The target was fructose-bisphosphate aldolase from a Pseudomonadota bacterium.

Target sequence: MTTLDLENGRLTDDSVETLRQHTDMLACQCPGKLLEILDSIRSFTDYSNSCIVQYPADAQTHVWLRTAAQNLDKLLCGTVMQLARMEGFVDDNNQLIPRAK

Starting nanobody, numbered sequentially along the chain: QVQLVESGGGLVQAGDSLRLSCAASGRIFRRYYIGWFRQALGKEREFVAVIITSIGFTYYTDSVKGRFTISRDNAKNTVYLQMNSLKPEDTAVYYCARLSEQDTDRFYEPEAYNYWGQGTQVTVSS

The predicted pose of the binder on its target:
Amino acid sequence: MTTLDLENGRLTDDSVETLRQHTDMLACQCPGKLLEILDSIRSFTDYSNSCIVQYPADAQTHVWLRTAAQNLDKLLCGTVMQLARMEGFVDDNNQLIPRAK
Amino acid sequence: QVQLVESGGGLVQAGDSLRLSCAASGRIFRRYYIGWFRQALGKEREFVAVIITSIGFTYYTDSVKGRFTISRDNAKNTVYLQMNSLKPEDTAVYYCARLSEQDTDRFYEPEAYNYWGQGTQVTVSS
Repeated sequence: MTTLDLENGRLTDDSVETLRQHTDMLACQCPGKLLEILDSIRSFTDYSNSCIVQYPADAQTHVWLRTAAQNLDKLLCGTVMQLARMEGFVDDNNQLIPRAK
Repeated sequence: QVQLVESGGGLVQAGDSLRLSCAASGRIFRRYYIGWFRQALGKEREFVAVIITSIGFTYYTDSVKGRFTISRDNAKNTVYLQMNSLKPEDTAVYYCARLSEQDTDRFYEPEAYNYWGQGTQVTVSS
């Protein structure tokens, strides 16, 4: 049984990959589309990390943007998990239900 | 679970080049930071370089900037450290490591890395 893990309200990268593999088997693409948005948010967080070291004169702005991206990450992770519960492929204990119908 | 294995170390003369490899196996993630660290005899592990794979960004400690280049081959799940113009002070055990996803702002700190390779020795004689 696979439990999806969140740390500080954000799905771990391992849990995102587990969930993506599960959603690739589904006819409905909405969960997969939300995970694509999550990938973009996390790539922006990575970009912000690079900007902090590349442009130290503007580091305060990039730290603020990274924090904003982390808050979006939390909101999207909550949305994905609620959708997964509503669609019936995750239970109330964040465990994947194999071969969700 | 990620397993990292370094290779490519050896004994070379000052001015020579070496290419280190960091092969990843196990669960492969789409986004990761891979760092190279080194530890000389009697010293603490120090940051050498990092690659942020999602955006292709590389960053180097000042002492290797211009001489070392980090790159990746996604098909092989391998990260490389090309080390040119080697100096005796580059002598160390070189480690590759994967960063914890919760500590991405701390990519220069060894404490932020949660998976480590076994290390490969690089020795540069004068």

All structures and outcomes here were computed from models of the interface, and none was measured.

## Step 1: I55W

Ile55, in the binder's CDR2, rested against target Asp46. Tryptophan was expected to reduce affinity greatly, and the starting design remained the template. No reliable binding pose emerged, perhaps because the larger side chain did not fit against the target helix.

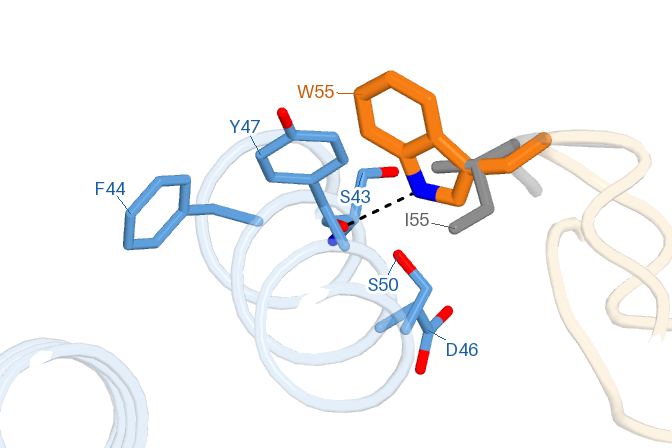
I55W near target Asp46, Tyr47 and Ser50, with the old side chain gray, the new one orange and target residues blue. Throughout, dashed lines are the polar contacts of just the one model drawn; the description keeps to bonds found in a majority of the models.

## Step 2: S54D and I55W

In CDR2, Ser54 hydrogen-bonded to target Asp46, which Ile55 also touched. A large drop in affinity was predicted for the pair. Again the binder could not be placed with confidence. Tryptophan alone had done the same, so the aspartate's role was unresolved.

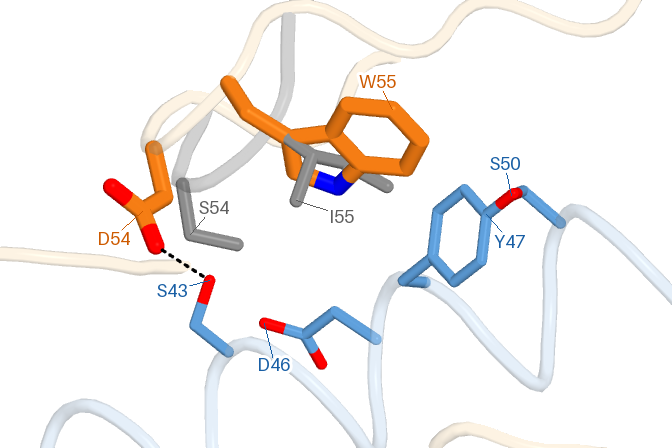
S54D and I55W near target Ser43, Asp46 and Tyr47.

## Step 3: Y33L

Tyr33 in CDR1 hydrogen-bonded to target Asp46 and Asn49. Leucine left expected affinity about the same and was not kept. The pose shifted, with Leu33 against Asn49 and binder Glu101 forming a salt bridge to target Arg10, which may have offset the lost bonds.

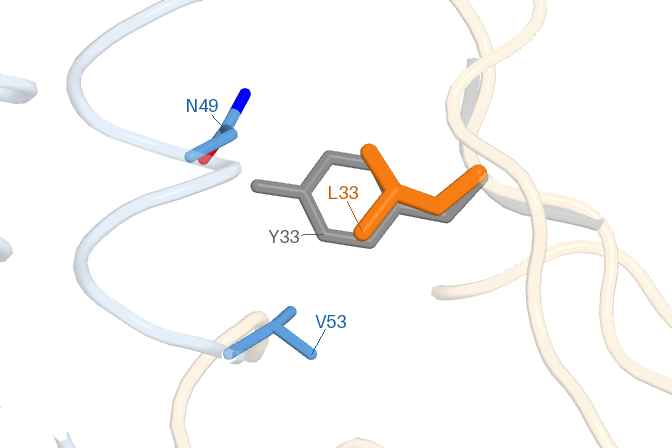
Y33L near target Asn49 and Val53, with the old binder laid onto the new pose.

## Step 4: D105E

Asp105 in CDR3 lay against target Arg66. Predicted affinity hardly moved with glutamate, so the template stood. Glu105 made the same contact, suggesting that either length of acidic side chain was tolerated.

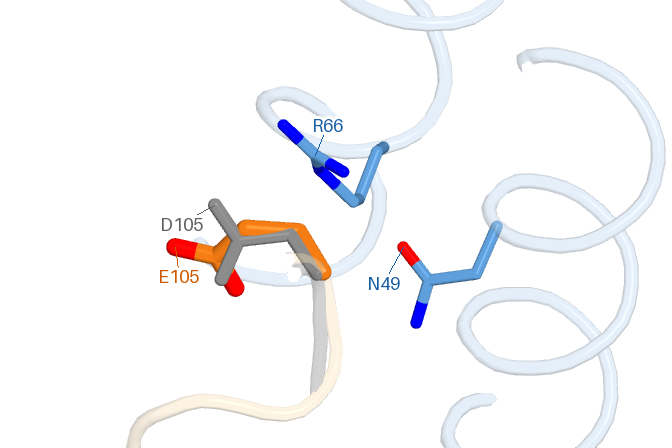
D105E near target Asn49 and Arg66.

## Step 5: R27T

Arg27 in CDR1 formed a salt bridge with target Asp14, hydrogen-bonded to Thr18 and touched Glu17. The substitution was expected to leave affinity essentially unchanged and was not adopted. Thr27 only grazed Asp14, but binder Asp103 gained a salt bridge to target Arg10, possibly compensating.

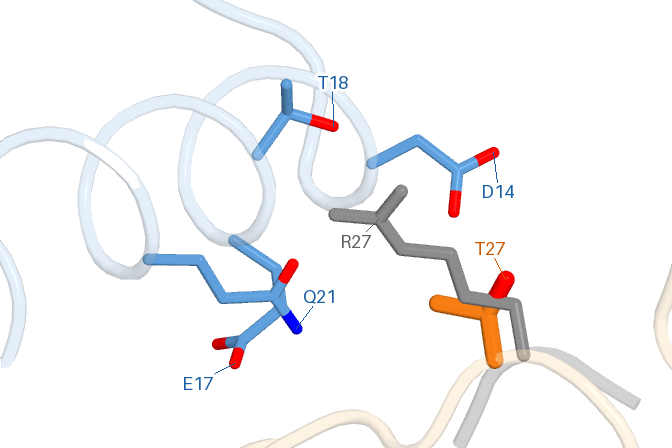
R27T near target Asp14, Glu17 and Thr18.

## Step 6: R106K

Arg106 in CDR3 had no consistent contact with the target. Lysine was expected to enhance affinity, and it entered the template. Lys106 had no steady partner either, but binder Asp103 gained contact with target Thr45 and a salt bridge to Arg10. Any benefit was probably indirect, and the contacts did not fully explain it, since both had also appeared in step 5.

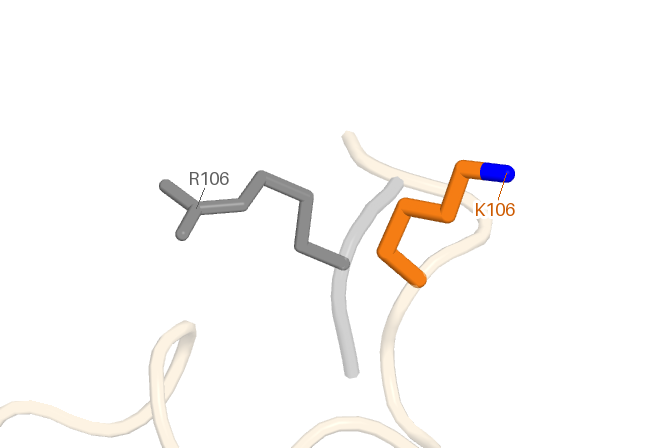
R106K, with no target residue close enough to be drawn.

## Step 7: F29S

Phe29 in CDR1 sat against target Asp14. Predicted affinity rose with serine, which was carried forward. Ser29 touched target Asp13 and Asp14, and its backbone hydrogen-bonded to Asp14. A small polar residue probably let the loop settle against this acidic patch more easily than an aromatic ring did.

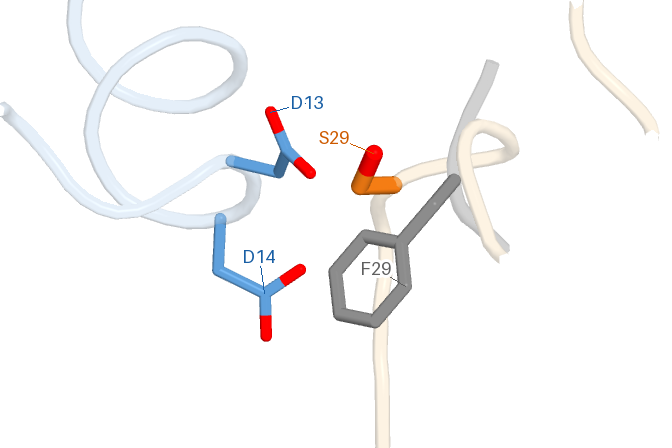
F29S near target Asp13 and Asp14.

## Step 8: E101N and Q102G

In CDR3, Glu101 touched target Thr12 and hydrogen-bonded to the Asp13 backbone, close to that residue's negative charge. Binder Gln102 hydrogen-bonded to target Glu7 and Asn8. Together the substitutions were expected to enhance affinity greatly, and both joined the template.

Asn101 hydrogen-bonded to the backbones of target Asp13 and Asp14 and to the Asp14 side chain, while Gly102 only brushed Asp13. A neutral amide plausibly relieved charge repulsion, and glycine may have helped the loop bend, but neither substitution was tested alone.

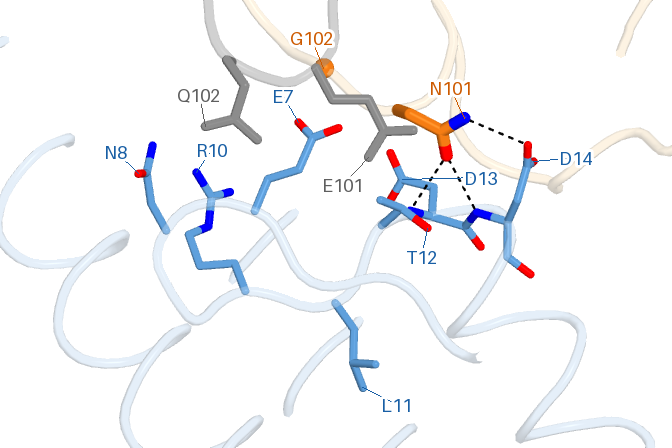
E101N and Q102G near target Glu7, Asn8, Thr12, Asp13 and Asp14.

## Step 9: F57G

Phe57 in CDR2 lay across target Ser50 and Gln54. With glycine, expected affinity fell sharply, so phenylalanine stayed. Gly57 made no lasting contact. Binder Tyr59 picked up Ser50 but lost target Val53, and apparently could not replace the ring's coverage of the helix.

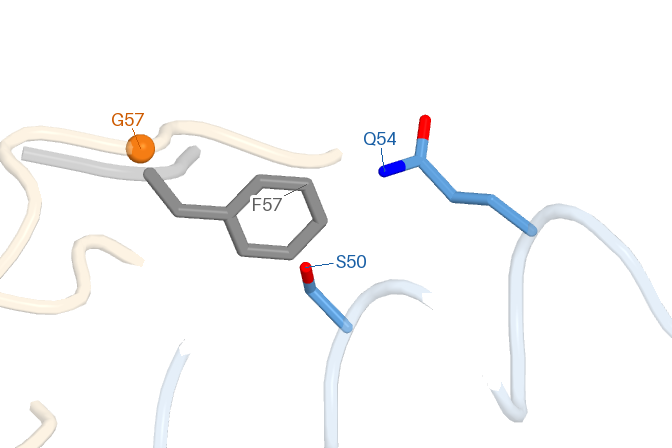
F57G near target Ser50 and Gln54.

## Step 10: F107H

Phe107 in CDR3 packed against target Val53. Histidine was expected to reduce affinity greatly and was set aside. His107 only skimmed Val53 and target Asn49. Its smaller, more polar ring was likely a poor partner for the hydrophobic valine.

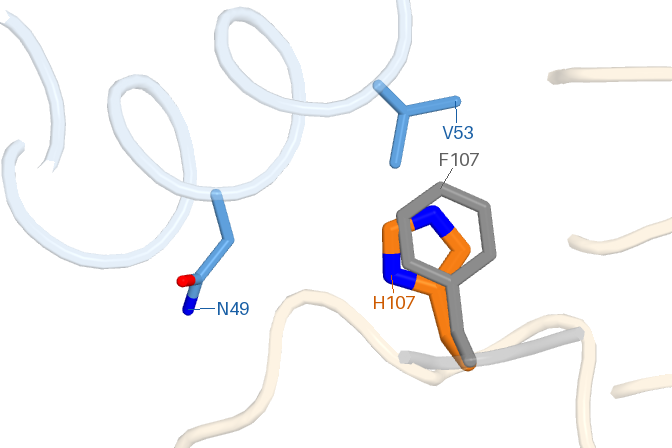
F107H near target Asn49 and Val53.

## Step 11: R31Y and I55K

Arg31 in CDR1 formed salt bridges with target Asp13 and Asp46, while Ile55 in CDR2 touched target Ser43, Asp46 and Tyr47. The prediction was a steep loss of affinity, leaving the template unchanged. No dependable pose was found. Either losing the bridging charge or putting a long, charged residue into a packing site could have been responsible.

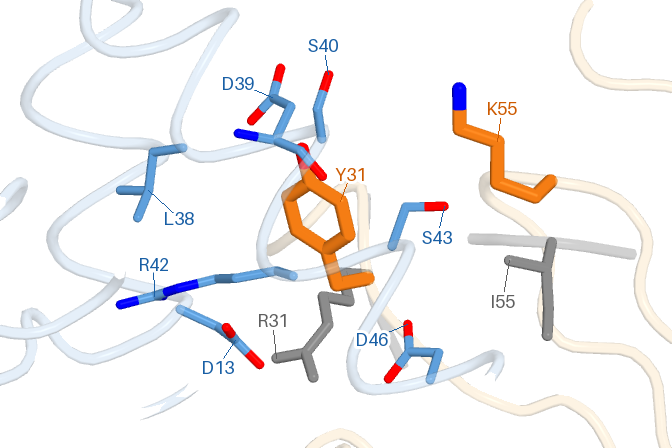
R31Y and I55K near target Asp13, Arg42, Ser43 and Asp46.

## Step 12: N101Y

Binder Asn101 touched target Thr12 and hydrogen-bonded to Asp13 and Asp14. Tyrosine greatly reduced predicted affinity and was not retained. Tyr101 merely leaned on Asp13, without those hydrogen bonds, suggesting that the compact amide mattered as well as the absence of charge.

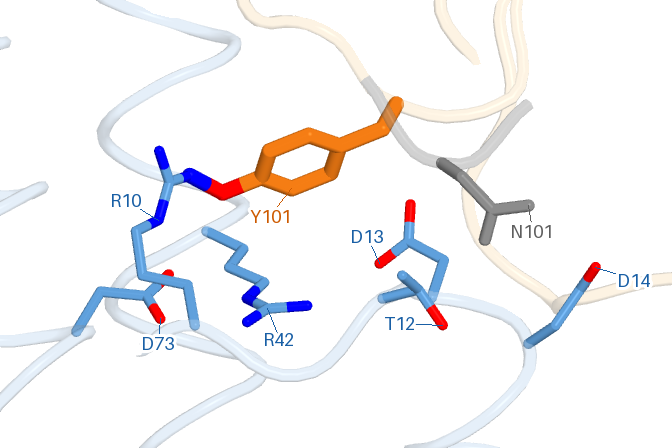
N101Y near target Thr12, Asp13 and Asp14.

## Step 13: S54D and Y59K

In CDR2, Ser54 hydrogen-bonded to target Asp46, and Tyr59 contacted target Val53. Much lower affinity was expected of this pair, so it was dropped. Asp54 lost the hydrogen bond and placed a negative charge beside Asp46, while Lys59 still reached Val53. Repulsion was a plausible cause, although losing the tyrosine ring may also have contributed.

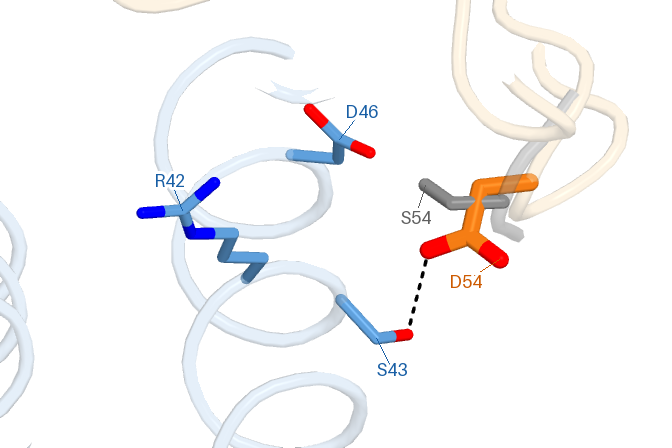
S54D near target Arg42, Ser43 and Asp46.

## Step 14: F107N

Binder Phe107, which rested on target Val53, was changed to asparagine. This was expected to reduce affinity severely, and the template held. The modelled pose was too uncertain to assign contacts. As with histidine, the result suggested a need for a large nonpolar side chain.

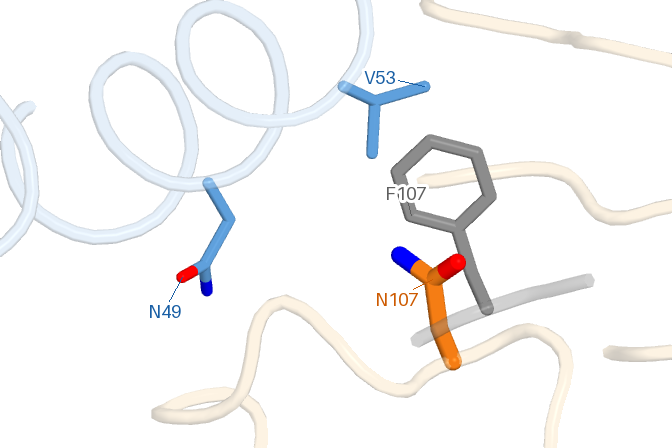
F107N near target Asn49 and Val53.

## Step 15: D103N

Asp103 in CDR3 formed a salt bridge with target Arg10 and a hydrogen bond with Asn49, while lying near the like-charged Asp46. Predicted affinity declined with asparagine, so aspartate stayed. Asn103 kept the hydrogen bond and touched target Thr45 but lost the salt bridge, which seemingly had outweighed any repulsion.

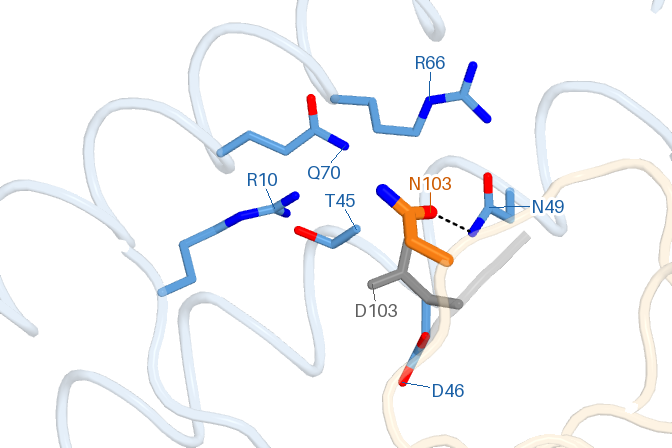
D103N near target Arg10, Thr45, Asp46 and Asn49.

## Step 16: S29K

Ser29 in CDR1 touched target Asp13 in the current template. Lysine was expected to reduce affinity greatly and was not kept. Lys29 gained a salt bridge to target Asp14, but binder Asn101 lost its contact with target Thr12 and its bond to the Asp13 backbone. Like phenylalanine, lysine may have been too large here.

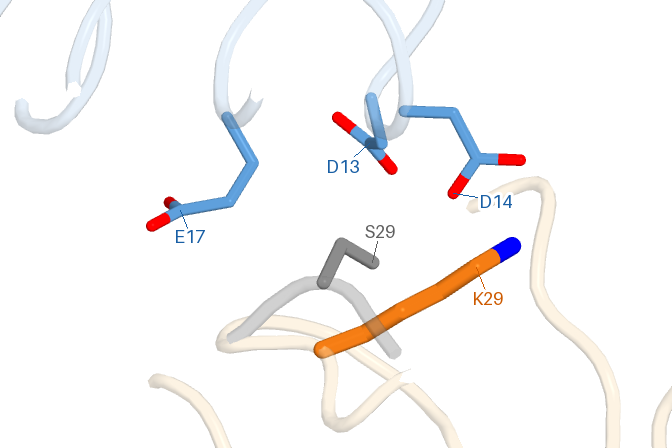
S29K near target Asp13, Asp14 and Glu17.

## The resulting design

The best design was the template from step 8, carrying F29S, E101N, Q102G and R106K. Its interface was confidently modelled, and its expected affinity was far above that of the starting nanobody.

Final sequence: QVQLVESGGGLVQAGDSLRLSCAASGRISRRYYIGWFRQALGKEREFVAVIITSIGFTYYTDSVKGRFTISRDNAKNTVYLQMNSLKPEDTAVYYCARLSNGDTDKFYEPEAYNYWGQGTQVTVSS

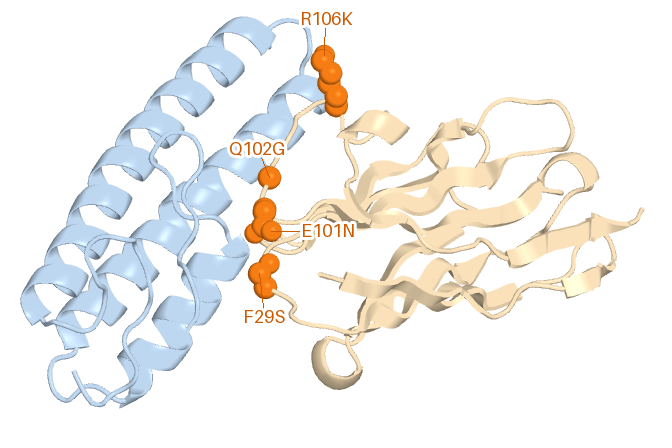
The whole final complex, with the target pale blue, the binder pale orange and side chains that differ from the start as orange spheres.

## What the target wants from a binder

At target Asp13 and Asp14, the predictions favored compact, neutral, polar binder residues: Ser29, and Asn101 accompanied by Gly102. Along the target helix from Ser43 to Gln54, they favored nonpolar packing by binder Ile55, Phe57 and Phe107. An acid at binder position 103 suited target Arg10, and lysine was preferred to arginine at 106 without steady contact. Binder Arg31 and Ser54 supplied a salt bridge and a hydrogen bond to target Asp46, though they were changed only in paired substitutions. Binder positions 27, 33 and 105 each tolerated the one alternative tried.

The predictions argued against bulkier residues at binder positions 29, 55 and 101, removing the ring at 57, polar residues at 107, neutralizing 103 and, less certainly, an acid at 54.